Student: The target is a DUF2147 domain-containing protein from Allomuricauda.

Target sequence: MRSLMALAFFCLLLLKTHGQTKSTDITGTWLNDKEDAHVEIYQKGDDFFGKIVWLKEPNAPNGEPKTDQNNPTKSLRTRKIMGINIISDLSFDGKTWEDGKVYLPKKGKEADCSAELSEDHNSLALHITKLWFSTSVTWTRL

Starting minibinder: SMFERMMETLARVAKGLRPLLPPEFRPELQEIYEYGKEAVREAFEMLDDPGVIRSAPAQIYGFFLADIAELRQEAKEAAANQ

A model of the two together, with the target as the first chain:
Amino acid sequence: MRSLMALAFFCLLLLKTHGQTKSTDITGTWLNDKEDAHVEIYQKGDDFFGKIVWLKEPNAPNGEPKTDQNNPTKSLRTRKIMGINIISDLSFDGKTWEDGKVYLPKKGKEADCSAELSEDHNSLALHITKLWFSTSVTWTRL
Amino acid sequence: SMFERMMETLARVAKGLRPLLPPEFRPELQEIYEYGKEAVREAFEMLDDPGVIRSAPAQIYGFFLADIAELRQEAKEAAANQ
């Protein structure tokens, strides 16, 4: 009796810890892998986006705000890095967020991205792909 | 440099294979080679991280050689169907 009840209770605990992921579980404020930015992930329509809301070093050496000076689009090069979207168009598929883009201001480069949430919802695995190259980074919920 | 070694490796493979292919398959070989070169450029330009750069050969060569192998198989099948 006790062994069967303990096993059933343990199985119920495992079921609770493996609960369904919801599309909005990605939302909130995240510390990036370099620990130099906070990114707010938010929903717009059916898709998810991420904007910079804090920078460890928000100003250039001359004391002016950092700008998007490496952006391939000339008219965007004067915009402040603070507040730009660096994650765009992530679409939830029932488990993961797929088909997104990530923008890397330091290089002025865009790549494909997908995201996977940890079981405790406090770590975000961001999978970055361009051409034949891919890598993964981990963001931490704040 | 790793960048130069990777670019040279892609070129050597493409150059060595080209004369072994029927002429109608050579444009696809060129496309695979150009894509591979761009992949190397993007890996070294986009993600300036030593750990990322260290993984680039295994990933890029893997896809490059897989596409090369598929192209060779297509050419072999075309020749068998003549």

Every structure and outcome here is a model's prediction rather than a laboratory measurement.

The first candidate is D49P, in a binder loop where D49 forms a salt bridge with the target's K34. How does it fare?

Tutor: It ranks far worse than the start, with no reliable placement on the target. Proline removes the charge and restricts the backbone, and either could be responsible.

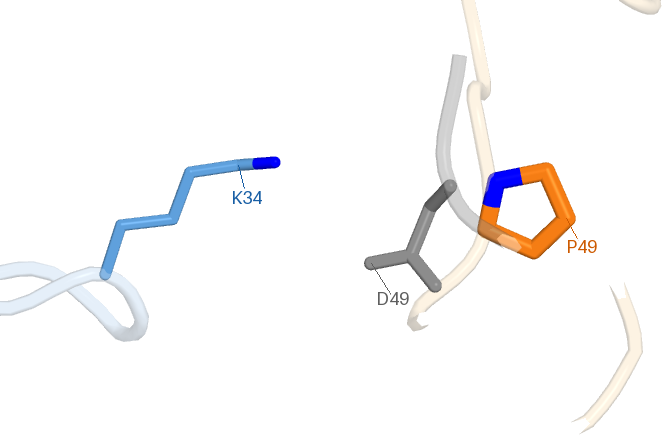
D49P is shown near target K34, with the old side chain gray, the new one orange and target residues blue. Each close-up shows one of several predicted models, with close polar atoms joined by dashes; the text follows the consensus of the predictions, so the two can differ.

Student: What about A39M in binder helix 2, where alanine rests against target L131 and W132?

Tutor: That ranks far worse, and the complex becomes uncertain. Methionine is probably too long for the space.

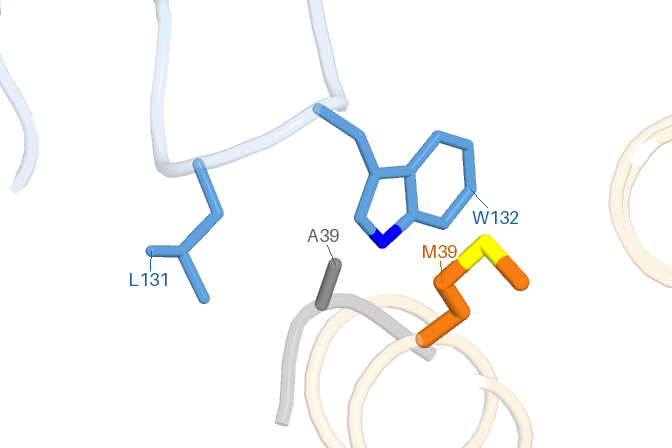
A39M is shown with target L131 and W132.

Student: In binder helix 3, F63 lies against the target's W132. What does F63Y do?

Tutor: It ranks better and becomes the running best. Tyrosine keeps the aromatic contact with W132. Its hydroxyl may suit a partly exposed position, but the contacts don't explain the gain.

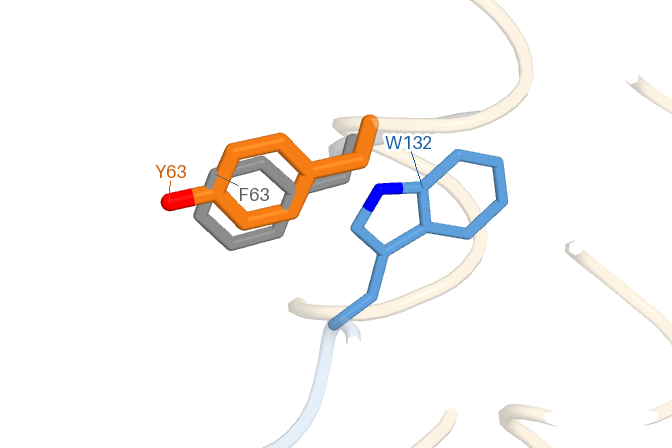
F63Y is shown with target W132.

Student: Its neighbor F64 also meets target W132. And F64M?

Tutor: This candidate ranks far worse than the running best, without a dependable arrangement on the target. In this particular sequence, a flexible methionine may support W132 less well than the ring does.

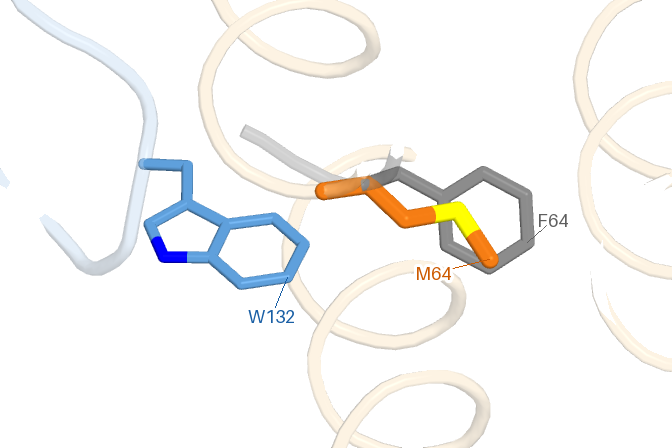
F64M is shown beside target W132.

Student: A39Y/V52Y changes the alanine by target L131 and W132, and a helix 3 valine touching target F133 and T135. What happens?

Tutor: The pair ranks far worse and cannot be placed with confidence. Crowding at 39 would fit the A39M result, though Y52 could contribute.

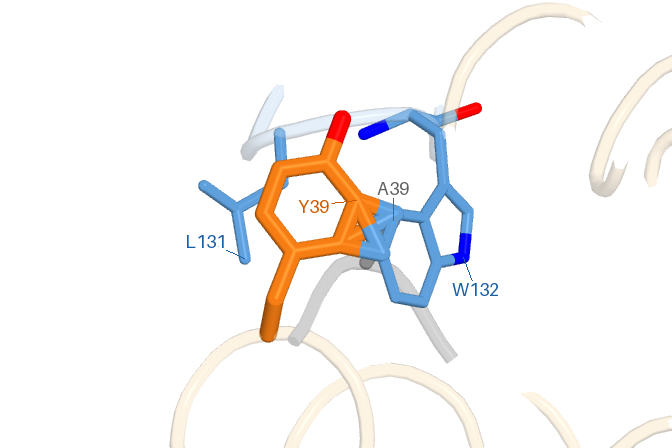
A39Y is shown with target L131 and W132.

Student: Binder Y35, in helix 2, contacts target L131 and W132. Binder Q59, in helix 3, leans on target F133 and hydrogen-bonds to S134, including its backbone. How does Y35E/Q59L rank?

Tutor: Far worse, and the binder's position is left unclear. Glutamate puts a charge beside hydrophobic residues, and a leucine side chain cannot form hydrogen bonds. Either could hurt.

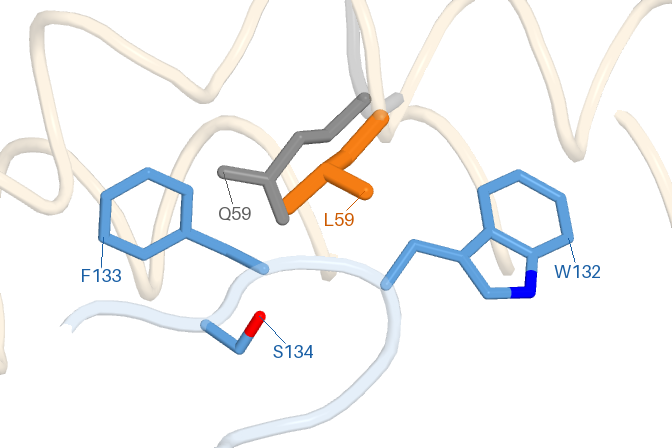
Q59L is laid onto the earlier design's pose, with target W132, F133 and S134.

Student: How about A39S/V52E, again replacing the alanine by target L131 and W132 and the valine by target F133 and T135?

Tutor: It ranks better, so both changes join F63Y in the running best. S39 stays against target W132 and adds a hydrogen bond to its backbone, while E52 only grazes target K34 and F133. A small side chain that satisfies a backbone polar group is a plausible benefit, but this candidate cannot separate the changes.

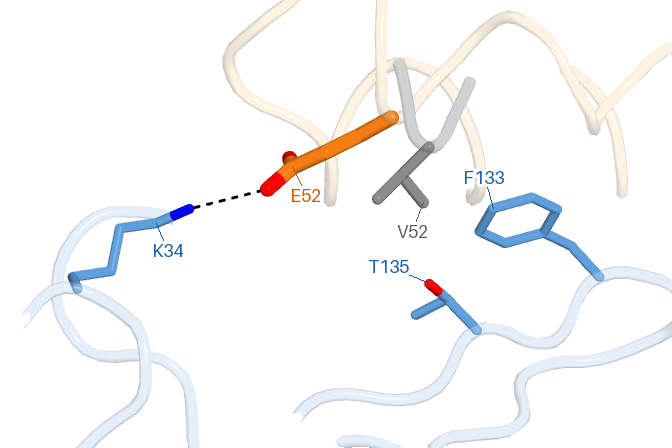
V52E is shown with target K34, F133 and T135.

Student: Binder G36, in helix 2, just brushes target W132. What comes of G36K?

Tutor: A far worse ranking, with no trustworthy picture of the complex. Glycine may leave room for the tryptophan that a long, charged lysine takes away.

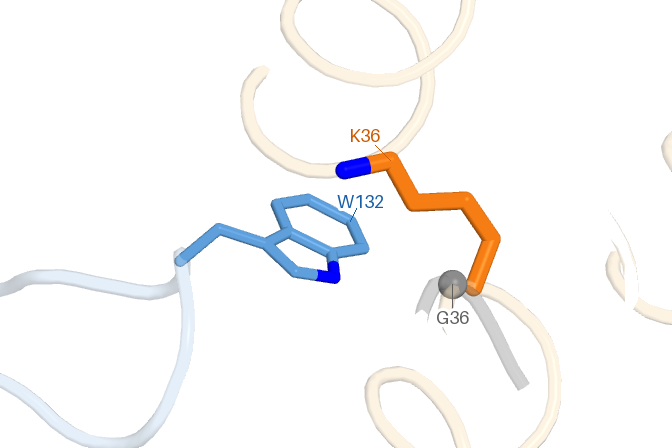
G36K is shown near target W132.

Student: G36L/E42D replaces that same glycine by target W132, along with a helix 2 glutamate that forms a salt bridge with target K109 and rests on K130. Where does it land?

Tutor: It ranks far worse, and its contacts are too uncertain to read. Leucine may crowd position 36, while the shorter aspartate may struggle to reach target K109.

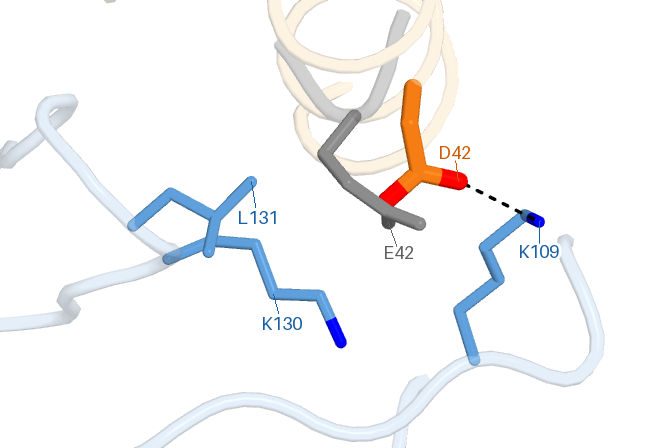
E42D is shown with target K109, K130 and L131.

Student: The binder's A43, in helix 2, and L47, in the following loop, both touch target F133. What about A43I/L47D?

Tutor: Together they rank far worse, with no settled placement. Branched isoleucine could crowd the target's ring, and charged aspartate is a poor partner for it, but neither change is isolated.

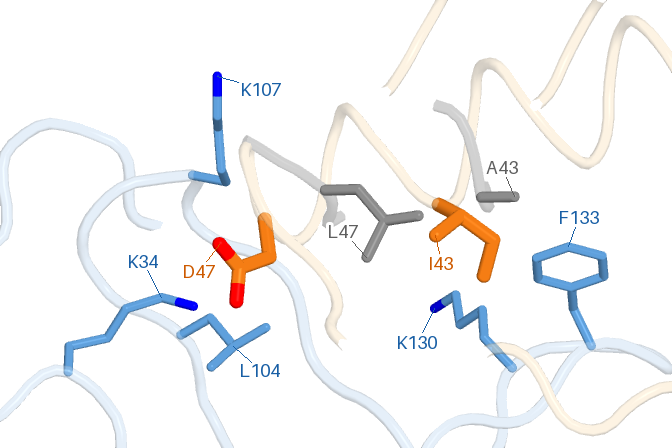
A43I/L47D is shown with target K34, L104, K107, K130 and F133.

Student: Y35N/E45W replaces the tyrosine against target L131 and W132, and a helix 2 glutamate that lies along target K109 in a salt bridge. How does it compare?

Tutor: It ranks worse than the running best. N35 keeps only the contact with target W132, and W45 spreads over target L104, K107 and K109. Binder L47 gains target T135, while binder M46 loses target L104. The new packing apparently fails to make up for the lost ring and salt bridge.

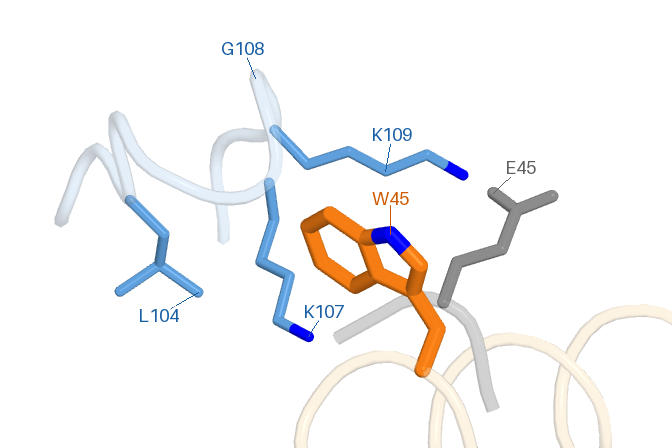
E45W is shown with target L104, K107, G108 and K109.

Student: Binder L17, in helix 1, has no consistent contact with the target, and binder E52 skims target K34 and F133. What does L17V/E52V do?

Tutor: It ranks about the same, so the running best keeps L17 and E52. V17 stays off the interface, and V52 regains its contacts with target F133 and T135. This suggests that serine, more than glutamate, accounts for the gain from A39S/V52E.

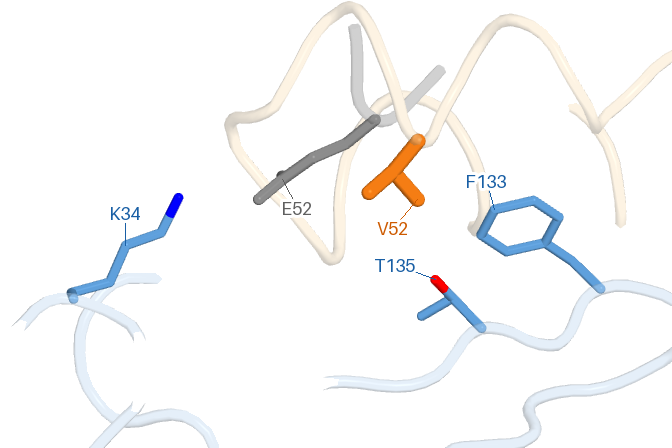
E52V is shown with target K34, F133 and T135.

Student: And E42L/F64V? The glutamate pairs with target K109 and touches K130, while the phenylalanine meets target W132.

Tutor: That combination ranks far worse, and no reliable interface emerges. Leucine cannot keep the salt bridge, and valine may be too short to support the tryptophan.

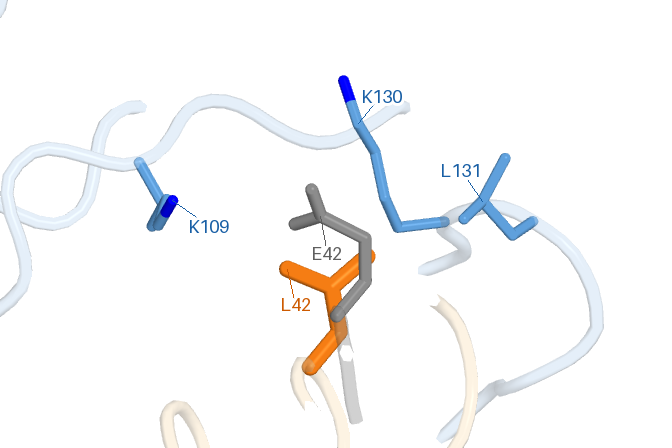
E42L is shown with target K109, K130 and L131.

Student: A43M/I60V alters the alanine against target F133 and a helix 3 isoleucine against target W132. What is the result?

Tutor: It ranks far worse, leaving the pose in doubt. Both candidates that enlarge position 43 fare badly, which hints at tight space. Each carries a second change, though, and shortening I60 could open a gap.

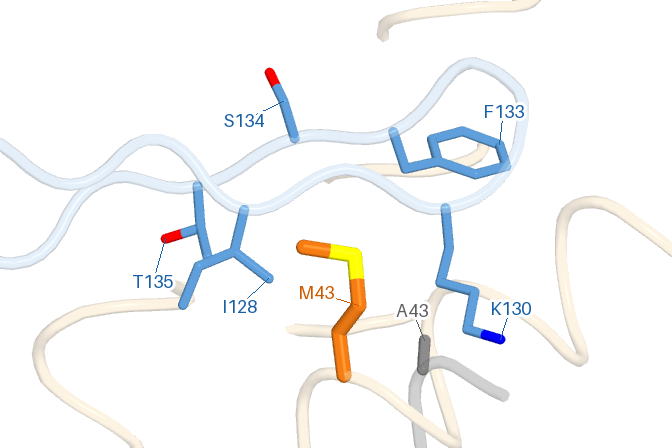
A43M is shown with target I128, K130, F133, S134 and T135.

Student: What about L17V alone, at the helix 1 position that lacks a regular target contact?

Tutor: The ranking is essentially unchanged, and the change is not kept. V17 also stays off the interface. Binder Q59 loses one hydrogen bond to target S134, apparently at little cost. With L17V neutral alone, E52V is probably close to neutral too.

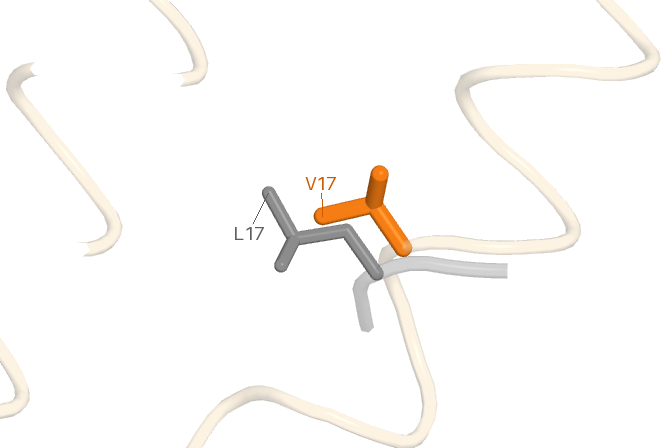
L17V is shown with no target residue close enough to draw.

Student: In the binder loop, L47 touches target F133 and D48 forms a salt bridge with target K107. How does L47F/D48E fare?

Tutor: This pair ranks worse. F47 sits against target T135 instead, and E48 gives up the salt bridge and only brushes target K34. Binder A56 loses target F133, and binder Q59 loses its hydrogen bonds to target S134. The binder's M6, L10 and S39 pick up target F133, W132 and L131, respectively. The larger loop residues seem to shift the whole fit.

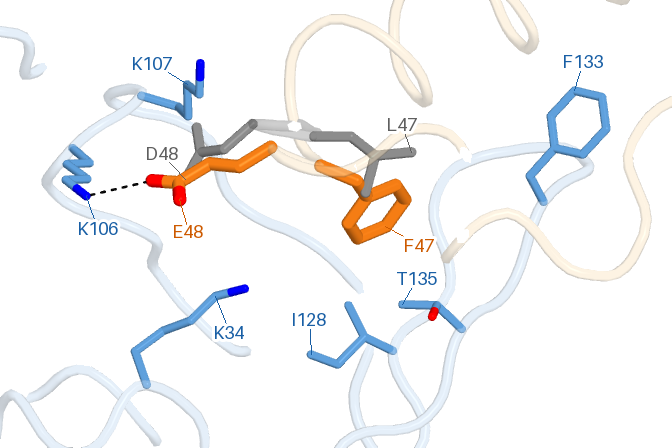
L47F/D48E is shown with target K34, K106, K107, I128, F133 and T135.

Student: P57F/F64M changes a helix 3 proline with no consistent target contact, and the phenylalanine against target W132. What happens?

Tutor: It ranks far better, and both changes enter the running best. M64 lies against target W132, while F57 makes no regular contact with the target. Binder S39 trades its packing against target W132 for L131, and binder E42 and M46 gain target F133 and K109, respectively. Binder Q59 loses one hydrogen bond to target S134 but keeps the one to its backbone.

Replacing proline may steady helix 3 or fill out the binder's core. F64M alone ranks far worse in an earlier sequence, so its effect seems to depend on its surroundings, which now include A39S/V52E as well as P57F. No candidate isolates P57F.

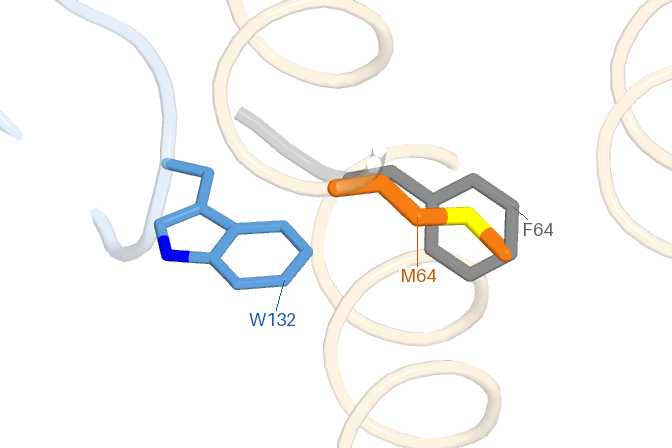
F64M is shown with target W132.

Student: Binder Q59 now rests on target F133 and hydrogen-bonds to the S134 backbone, and binder D67, also in helix 3, grazes target W132. How does Q59L/D67V rank?

Tutor: Far worse than the running best. V67 settles against target W132, but L59 has no lasting contact with the target. Binder S39 and E42 both lose target L131. Binder S39 regains packing with target W132, binder E42 adds a salt bridge to target K130, and binder L47 reaches target T135. Both candidates containing Q59L fare badly, which points to the glutamine's contacts, although neither tests it alone.

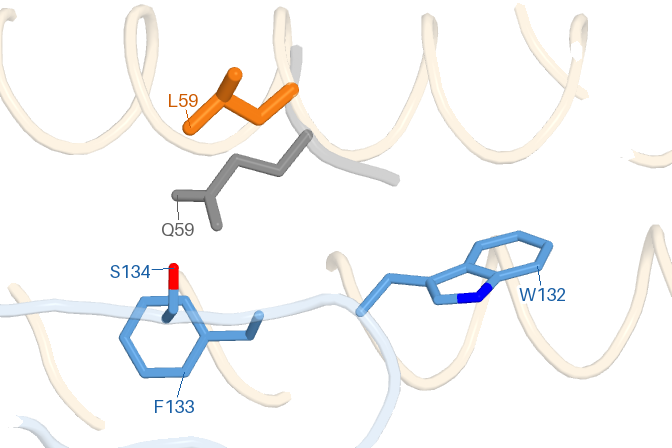
Q59L is shown with target W132, F133 and S134.

Student: Which design is best overall?

Tutor: The one carrying A39S/V52E/P57F/F63Y/F64M. It ranks far better than the start, and its interface is predicted with confidence.

Final sequence: SMFERMMETLARVAKGLRPLLPPEFRPELQEIYEYGKESVREAFEMLDDPGEIRSAFAQIYGYMLADIAELRQEAKEAAANQ

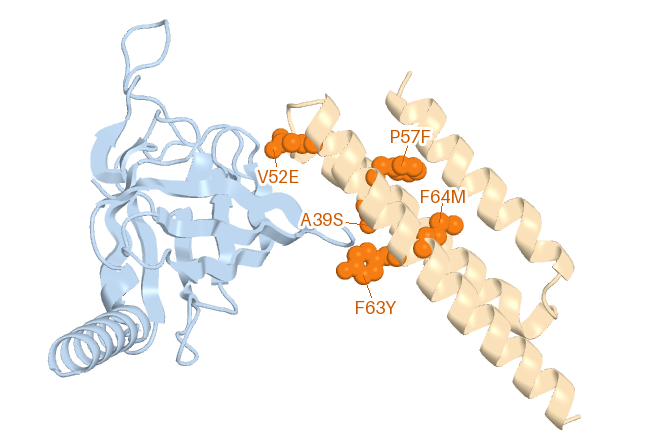
The final complex is shown with the target pale blue, the binder pale orange and the side chains that differ from the start as orange spheres.

Student: What does this target want from a binder?

Tutor: The predictions favor a close, largely hydrophobic fit around target L131, W132 and F133. Binder Y35, I60, Y63 and M64 surround the tryptophan, while binder A43, M46, L47 and A56 meet the phenylalanine. Small side chains look best at binder positions 36, 39 and probably 43. Binder S39 and Q59 add hydrogen bonds to the target backbone at W132 and S134.

Beside that patch, the predictions favor acidic side chains, with binder E42 and E45 pairing with target K109 and binder D48 with target K107. Position 52 appears to accept valine or glutamate, and position 17 leucine or valine. Methionine at 64 is favored only in the sequence that also has phenylalanine at 57.

The predictions argue against bulk at the small positions and proline at 49. Less certainly, because the changes come in pairs, they also disfavor losing the ring at 35, replacing Q59 with leucine, or altering the charge or reach of the acids that pair with the target's lysines.